# Redesigning a minibinder against a clostridial hydrogenase subunit

The target is the iron-sulfur protein of an NAD(P)-dependent iron-only hydrogenase from Clostridia, or possibly one domain of it. The site runs along its N-terminal helix and onto the edge of a β-sheet.

Target sequence: MKSLAELQKLKEEVESKIKLRHQEERIRVIVGMGTCGIAAGARDIINKLSDEIDKRNLGDITLTQVGCMGLCEKEPIIKIEKKDGSERTYGNIKADRVQKLVSEELVNERAVENWLITK

Starting binder, 72 residues: PSERERIRRLMREIEMLIEDLRERRRERRKVIHGPGPSEREMLEAIALLESMLPILREMLREVEEEEARNHQ

In silico complex, binder last:
């Protein structure tokens, strides 16, 4: 039979384990792949991003995809989210821009100002 | 805080953590590359947390029954 204190400790151990795994992530890269994004080659972008991340041994980068970002005219869209809560969103990123984006954002942690989506 | 309040607080914290993990699990299924917890690890954590809730409900029931007897 478990006590309340034992259950509290067990919950804290689970929470700590999951938080520790989450904290290994330095930067999250999110690629918008709505119907328009698939036609605009978002799969090729994801493949190239994955390849660049692997070549550079960037083990603390999460690459993920989402469906709709609501900006079809600016697809392919790539969002960069950092641990401090800051984020930048890039539009019209095709395969030829991926290497520079990875170098500047994921390695040097600098914006590529000319490619940002500004409102 | 009373024993009743401590049990209820832990139950709420577990329920909130389960919901957070379910949301993260949905996002993890879209992950192509990354260091975060695997889907299997998240499912295991959810199952463990869910197994604690019946135990806590029984503890809460016992405390409430004791209090009801003492109000006579």

The binder's two helices lie against the target's helix, while a short strand between them pairs with target Leu63 and Gln65. All structures and binding effects described here come from computational prediction, not laboratory measurement. Each trial alters the binder and is compared with the incumbent, the best design so far.

## p.His33Gly

With p.His33Gly, predicted affinity increases. Binder His33, on the strand, touches target Ile53 and hydrogen-bonds to Asp54. Glycine gives up these contacts but keeps the backbone hydrogen bond to target Leu63. Lost contacts do not explain a gain, though a smaller residue may let the strands pair more comfortably. This variant becomes the incumbent.

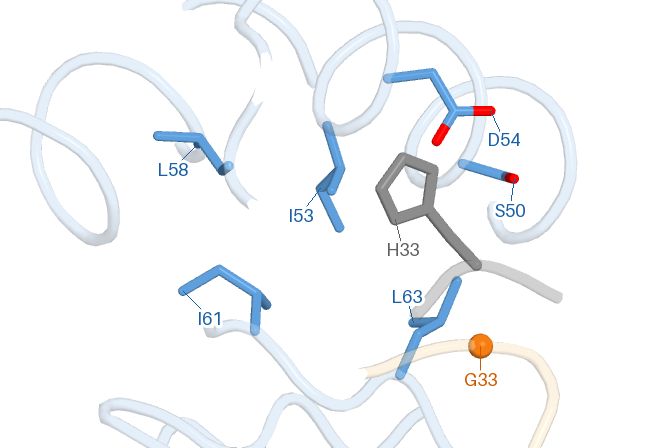
The p.His33Gly change near target Ile53, Asp54 and Leu63, with the old side chain gray, the new one orange and target residues blue. These views use one predicted model apiece and draw its polar contacts as dashes; the text goes by what most predictions agree on, which may be fewer bonds.

## p.Ile55Ser

The p.Ile55Ser variant underperforms in silico. In the binder's second helix, Ile55 rests against target Leu7, which serine hardly reaches. Losing this hydrophobic contact probably accounts for the decline, and the incumbent stays.

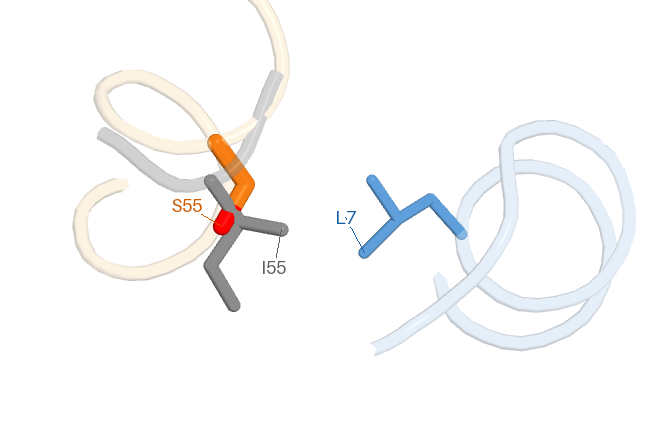
The p.Ile55Ser change beside target Leu7.

## p.Lys30Arg and p.Ile32Leu

Combining p.Lys30Arg with p.Ile32Leu sharply lowers predicted affinity, and the binder can no longer be placed reliably. Both original residues make backbone hydrogen bonds to the target strand, and Ile32 also nestles against target Ile46 and Leu63. Leucine lacks isoleucine's strand-favoring β-branch, a possible cause, but the changes cannot be separated.

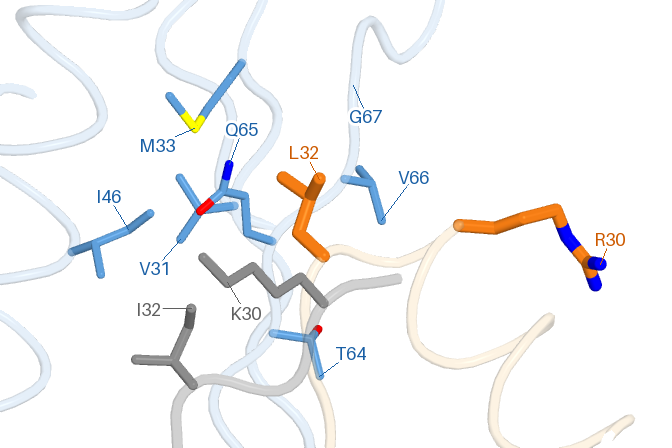
The p.Lys30Arg and p.Ile32Leu changes, laid onto the earlier pose, near target Ile46, Thr64 and Gln65.

## p.Arg29Glu and p.Ile55Ser

The modelled interface improves when p.Arg29Glu accompanies p.Ile55Ser. Binder Arg29, in the loop before the strand, pairs with target Glu81 but sits near the like-charged Arg28. Glutamate forms a salt bridge with that arginine, while binder Arg26 takes over Glu81. Ser55 again scarcely reaches target Leu7 and was unfavorable alone, so the charge reversal probably supplies the gain. Both changes carry forward.

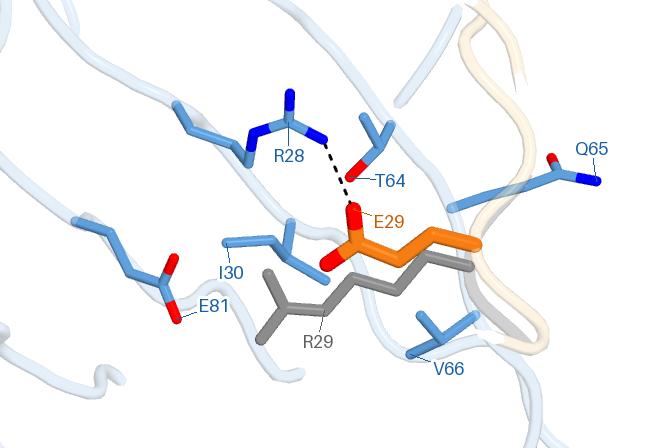
The p.Arg29Glu change near target Arg28, Thr64, Val66 and Glu81.

## p.Pro37Met and p.Leu43Ala

A variant with p.Pro37Met and p.Leu43Ala outperforms the incumbent in silico and replaces it. Binder Pro37, in the loop after the strand, touches target Arg21 and His22. Methionine reaches the hydrophobic Ile18 as well as Arg21, and its backbone hydrogen-bonds to target Arg28. Binder position 43 makes no lasting target contact either way. The contacts point toward Met37, although neither change is tested alone.

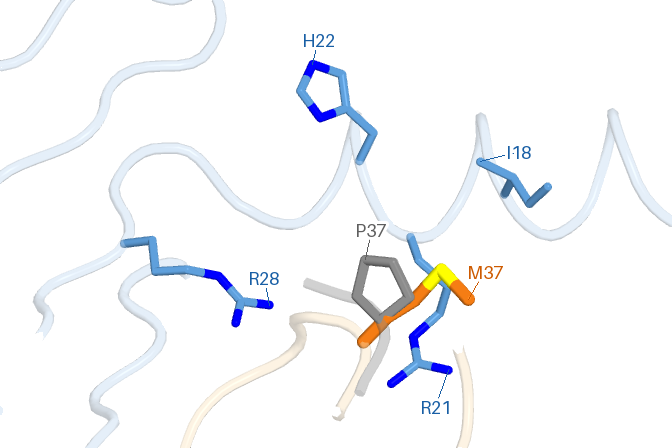
The p.Pro37Met change among target Ile18, Arg21, His22 and Arg28.

## p.Pro35Lys

Predicted affinity falls steeply with p.Pro35Lys, leaving no dependable binding pose. Binder Pro35 sits against target Glu24, Glu25, Asp60 and Thr62, with a backbone hydrogen bond to Arg21. Acidic neighbors might seem to invite lysine, but proline's compact, rigid ring apparently matters more. The change is dropped.

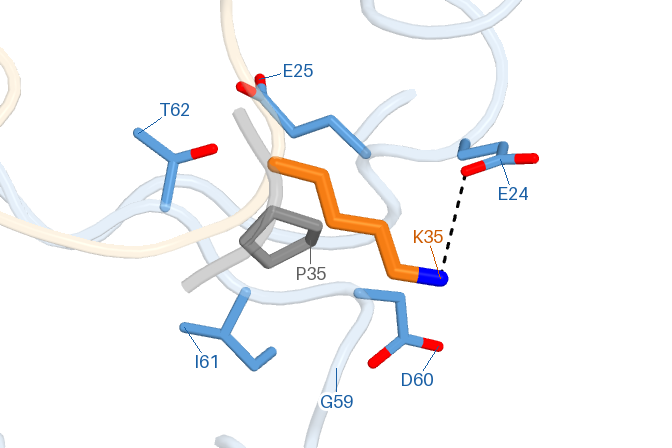
The p.Pro35Lys change near target Glu24, Glu25, Asp60 and Thr62.

## p.Arg26Phe and p.Leu49Asn

Together, p.Arg26Phe and p.Leu49Asn badly underperform in silico, and the binder's placement becomes uncertain. Phenylalanine cannot reproduce the salt bridge from binder Arg26 to target Glu81, and polar asparagine is a poor substitute for Leu49 against target Val14. Either loss could be responsible.

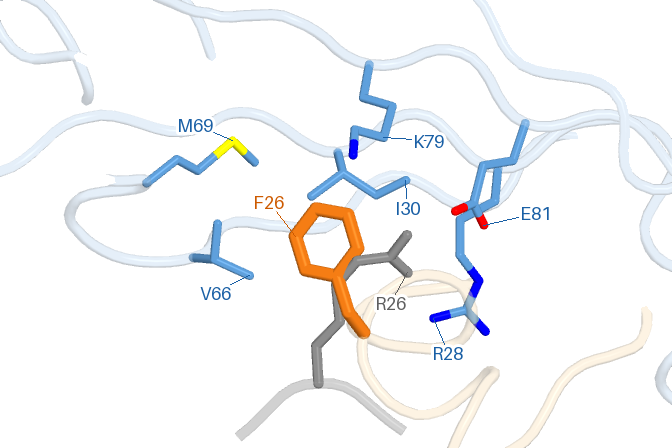
The p.Arg26Phe change, laid onto the earlier pose, near target Ile30, Val66 and Glu81.

## p.Leu10Phe and p.Val31Ile

The modelled interface deteriorates markedly under p.Leu10Phe and p.Val31Ile. In the binder's first helix, phenylalanine keeps leucine's contacts with target Leu7, Gln8 and Lys11 and adds Leu4. Binder Ile31 touches target Thr64 just as valine does. Elsewhere, binder Arg26 loses target Val66 and Met52 loses Lys11, hinting that added bulk shifts the fit.

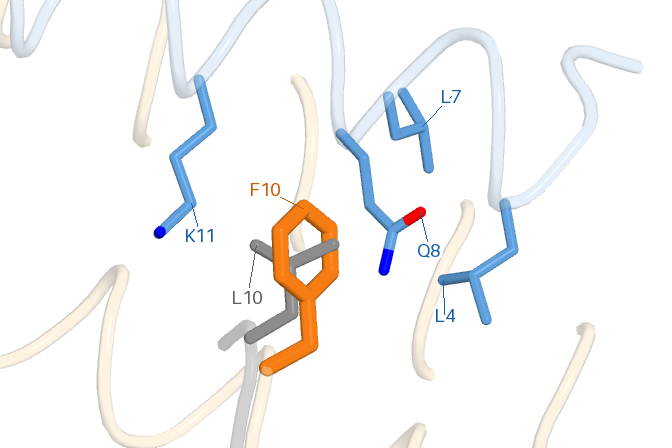
The p.Leu10Phe change among target Leu4, Leu7, Gln8 and Lys11.

## p.Glu29Lys and p.Lys30Phe

Introducing p.Glu29Lys and p.Lys30Phe greatly decreases predicted affinity. Binder Glu29 bridges to target Arg28 and hydrogen-bonds to Thr64, whereas lysine finds no stable partner. Binder Arg26 also slips off target Ile30 and Val66. Phe30 preserves the backbone bond to target Gln65, making the lost acid the likelier cause.

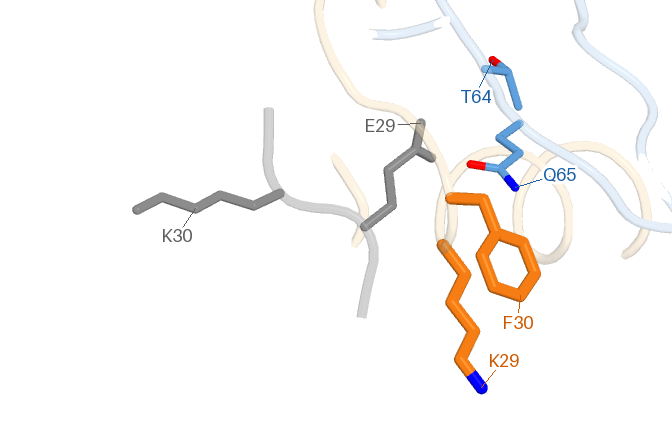
The p.Glu29Lys and p.Lys30Phe changes near target Thr64 and Gln65, with the old binder laid onto the new pose.

## p.Ile32Asp and p.Met37Asp

The pair p.Ile32Asp and p.Met37Asp performs far below the incumbent in silico, with no trustworthy pose. Binder Ile32 contacts target Ile46 and Leu63, and Met37 contacts Ile18. Short, charged aspartates would be costly to bury against these hydrophobic surfaces, so either could disrupt the fit.

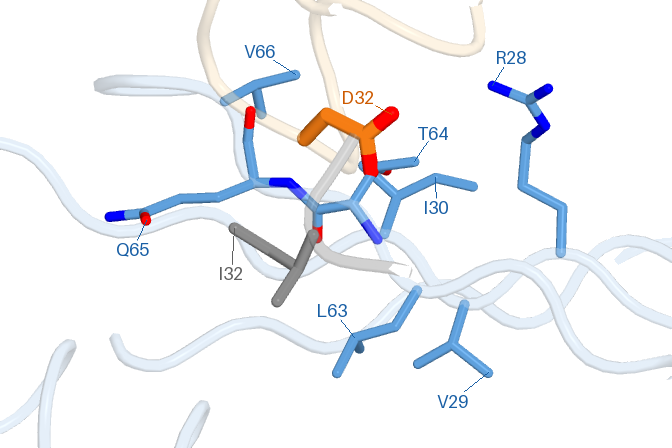
The p.Ile32Asp change, laid onto the earlier pose, near target Leu63, Thr64 and Gln65.

## p.Leu10Phe

On its own, p.Leu10Phe causes a large drop in predicted affinity. The ring again reaches target Leu4, but binder Ile7 loses its contact there, and binder Arg26 leaves target Val66. This change is enough to explain the earlier result with p.Val31Ile. An extra contact need not help if a bulky ring displaces its neighbors, as this one seems to.

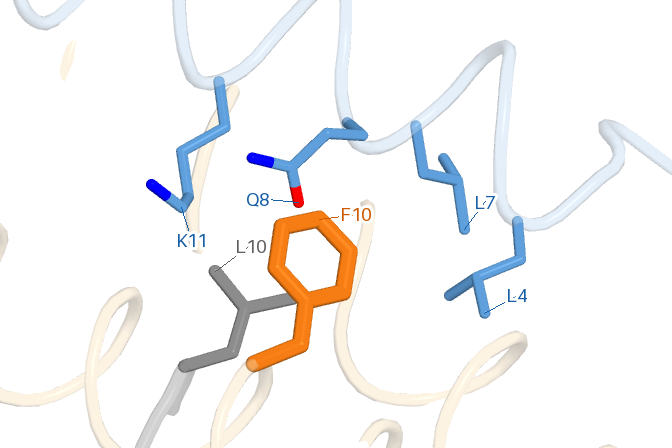
The lone p.Leu10Phe change beside target Leu4, Leu7, Gln8 and Lys11.

## p.Leu17Arg and p.Gly33Val

With p.Leu17Arg and p.Gly33Val, the modelled interface deteriorates severely. Binder Leu17 lies against target Lys11 and Glu15; arginine instead forms a salt bridge with Glu15 and touches Ile18. Val33 adds contacts with target Ile53 and Leu63, while binder Glu13 and Arg26 lose packing. Crowding at position 33 would fit the earlier preference for glycine, but Arg17 may contribute.

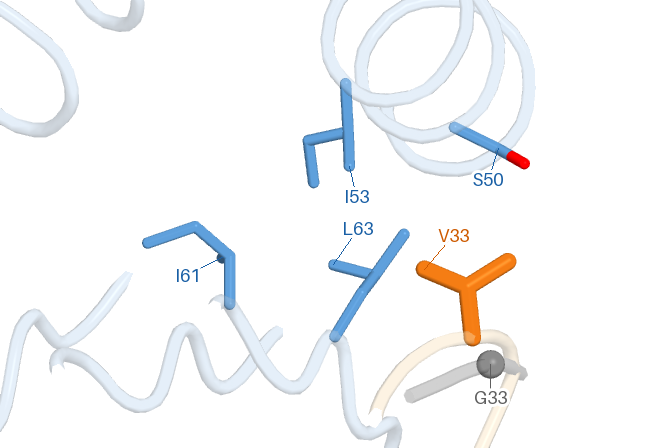
The p.Gly33Val change near target Ser50, Ile53, Ile61 and Leu63.

## p.Lys30Ile

Predicted affinity is essentially unchanged by p.Lys30Ile, so the incumbent remains. Either residue meets target Gln65 through a backbone hydrogen bond, which probably explains the tolerance. This also casts more suspicion on the changes paired earlier with Arg30 and Phe30, without proving those side chains harmless.

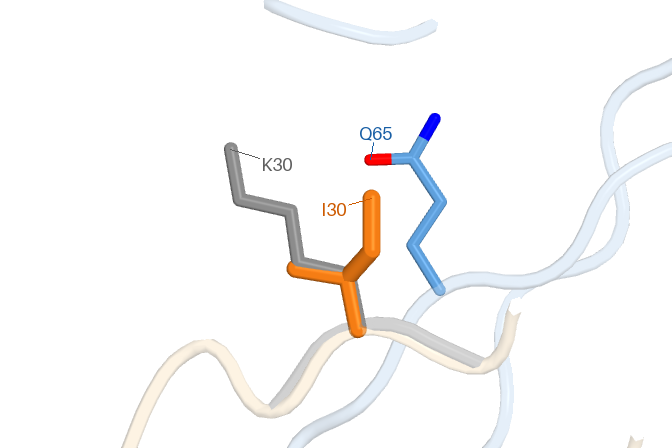
The p.Lys30Ile change beside target Gln65.

## p.Arg26Met and p.Met42Leu

The variant carrying p.Arg26Met and p.Met42Leu underperforms in silico. Binder Arg26 lies across target Ile30 and Val66 and pairs with Glu81, despite the nearby positive Lys79. Methionine retains none of this. Binder Met42 only grazes target Arg28 and leucine makes no steady contact, so position 26 is the more plausible cause.

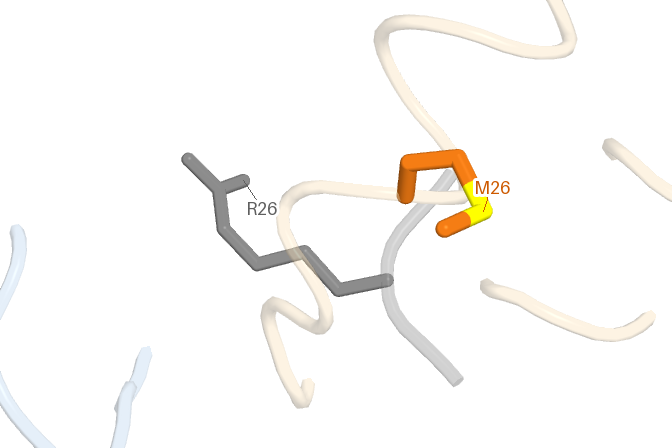
The p.Arg26Met change, with the old binder laid onto the new pose and no target residue close enough to draw.

## p.Glu13Trp and p.Pro35Ser

Predicted affinity decreases drastically with p.Glu13Trp and p.Pro35Ser, and no convincing pose emerges. Tryptophan cannot keep the salt bridge from binder Glu13 to target Lys11, and serine removes the loop's proline ring. The result echoes p.Pro35Lys, though either change could matter.

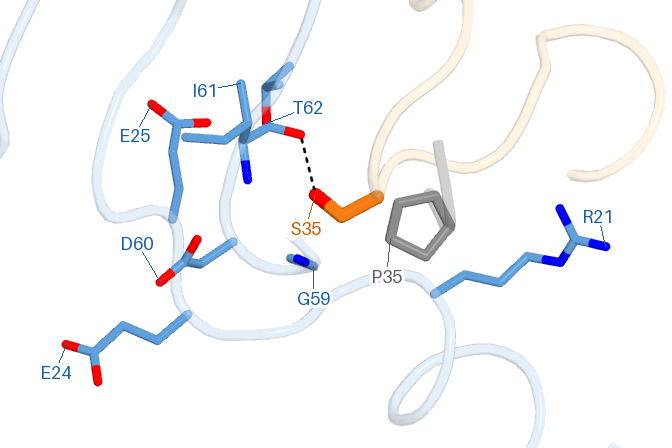
The p.Pro35Ser change near target Arg21, Glu24, Glu25 and Asp60.

## p.Arg26Lys and p.Met37Glu

The modelled interface is much poorer with p.Arg26Lys and p.Met37Glu. Lys26 keeps the positive charge yet holds no target contact, suggesting that arginine's reach and shape count. Glu37 still touches target Arg21 but loses Ile18 and the backbone bond to Arg28. Both changes plausibly contribute.

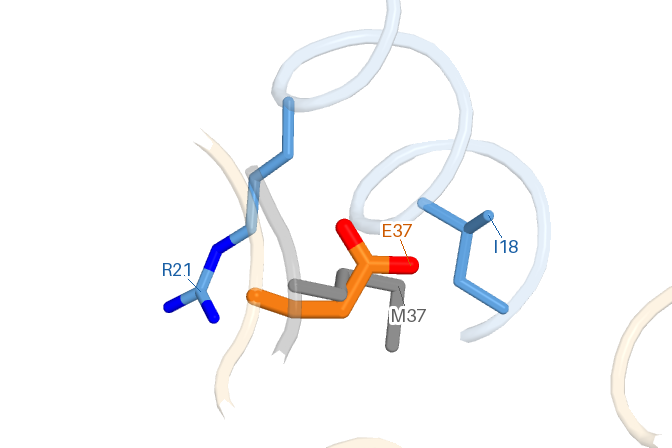
The p.Met37Glu change near target Ile18 and Arg21, with the old binder laid onto the new pose.

## p.Glu29Met and p.Pro35Val

In silico, p.Glu29Met with p.Pro35Val underperforms by a wide margin. Met29 touches target Val66 but lacks glutamate's bonds to Arg28 and Thr64. Val35 stays against the target's acidic residues but loses Thr62 and the backbone bond to Arg21. Nonpolar contact alone seems unable to replace these polar anchors.

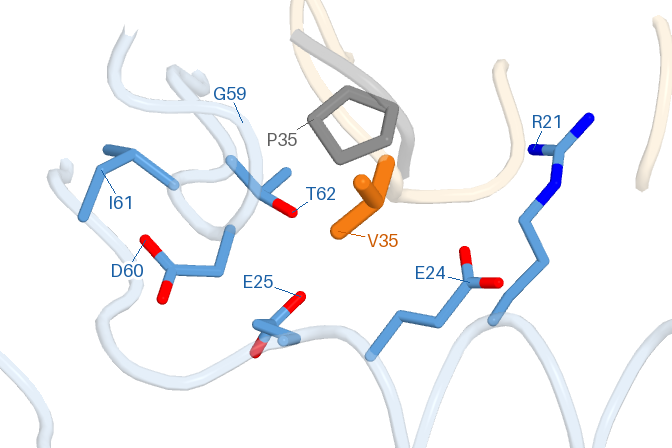
The p.Pro35Val change near target Arg21, Glu24, Glu25, Asp60 and Thr62.

## p.Gly36Ser and p.Met37Ser

The changes p.Gly36Ser and p.Met37Ser strongly decrease predicted affinity and leave the pose unresolved. Binder Gly36 makes backbone hydrogen bonds to target Arg21 and Thr62, perhaps in a geometry that only glycine adopts easily. Ser37 is also probably too short to reach target Ile18. Their separate effects are unknown.

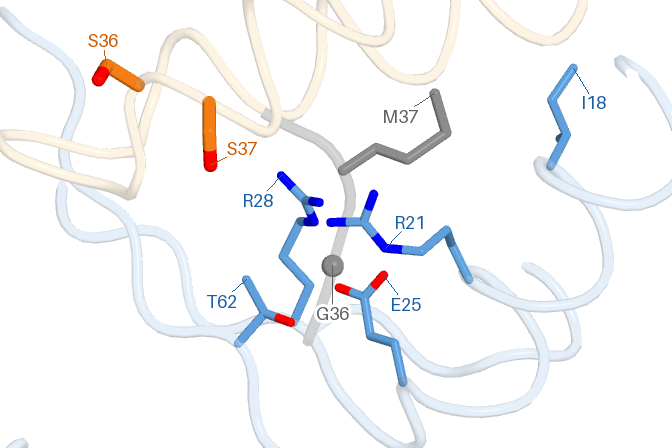
The p.Gly36Ser and p.Met37Ser changes, laid onto the earlier pose, near target Ile18, Arg21 and Thr62.

## p.Glu29Arg and p.Gly36Glu

Under p.Glu29Arg and p.Gly36Glu, the modelled interface deteriorates substantially. Arg29 regains target Glu81 but again faces Arg28, while binder Arg26 loses target Ile30 and Val66. Glu36 bridges to target Arg28, yet approaches the like-charged Glu25 and forfeits glycine's backbone bonds. The new salt bridges apparently cannot offset the repulsion and lost contacts.

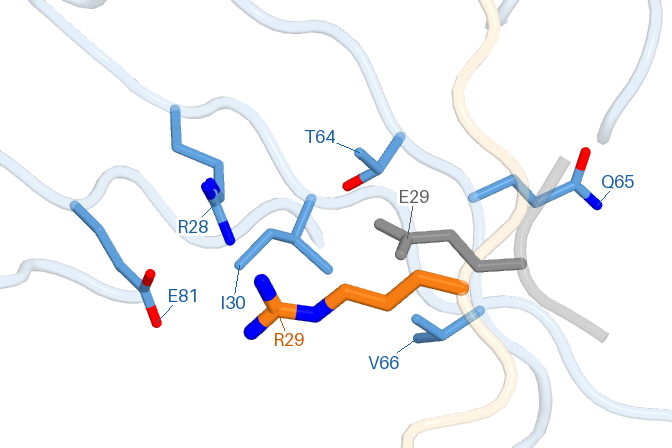
The p.Glu29Arg change near target Arg28, Ile30, Val66 and Glu81.

## The resulting design

The best design carries p.Arg29Glu, p.His33Gly, p.Pro37Met, p.Leu43Ala and p.Ile55Ser. It far outperforms the starting binder in silico, and its interface is predicted with confidence.

Final binder: PSERERIRRLMREIEMLIEDLRERRREREKVIGGPGMSEREMAEAIALLESMLPSLREMLREVEEEEARNHQ

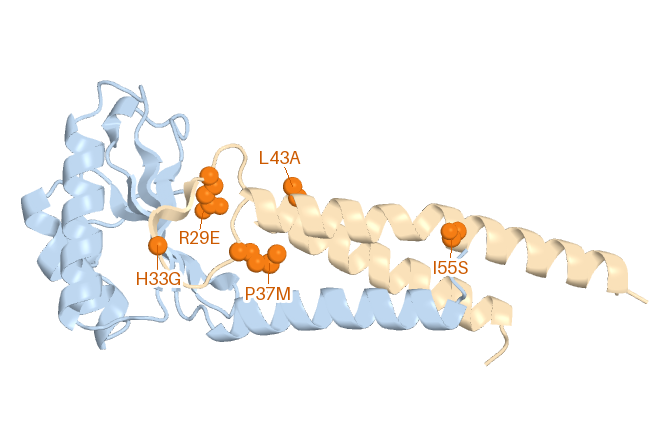
The final complex, with the target pale blue, the binder pale orange and side chains that differ from the start as orange spheres.

## What this target wants from a binder

Along the target's helix, the predictions favor aliphatic side chains. Binder Ile7, Leu10, Leu48, Leu49, Met52, Leu56 and Met59 cover the stripe of target Leu4, Leu7, Leu10 and Val14, with binder Glu13 pairing with target Lys11. Phenylalanine at binder position 10 is disfavored. Ser55 is inherited rather than preferred, since isoleucine fares better in the direct comparison.

At the sheet edge, they favor backbone pairing with target Leu63 and Gln65, a hydrophobic Ile32 and a minimal Gly33. Binder position 30 accepts lysine or isoleucine. Before the strand, the preferred arrangement sets binder Glu29 against target Arg28 and binder Arg26 against target Glu81. After it, binder Pro35 and Gly36 hold the loop against target Arg21 and Thr62, while Met37 reaches target Ile18.

The predictions argue against replacing Pro35 and, less directly because the changes were paired, against positive charge at binder position 29, a side chain at 36, or acidic residues at 32 and 37.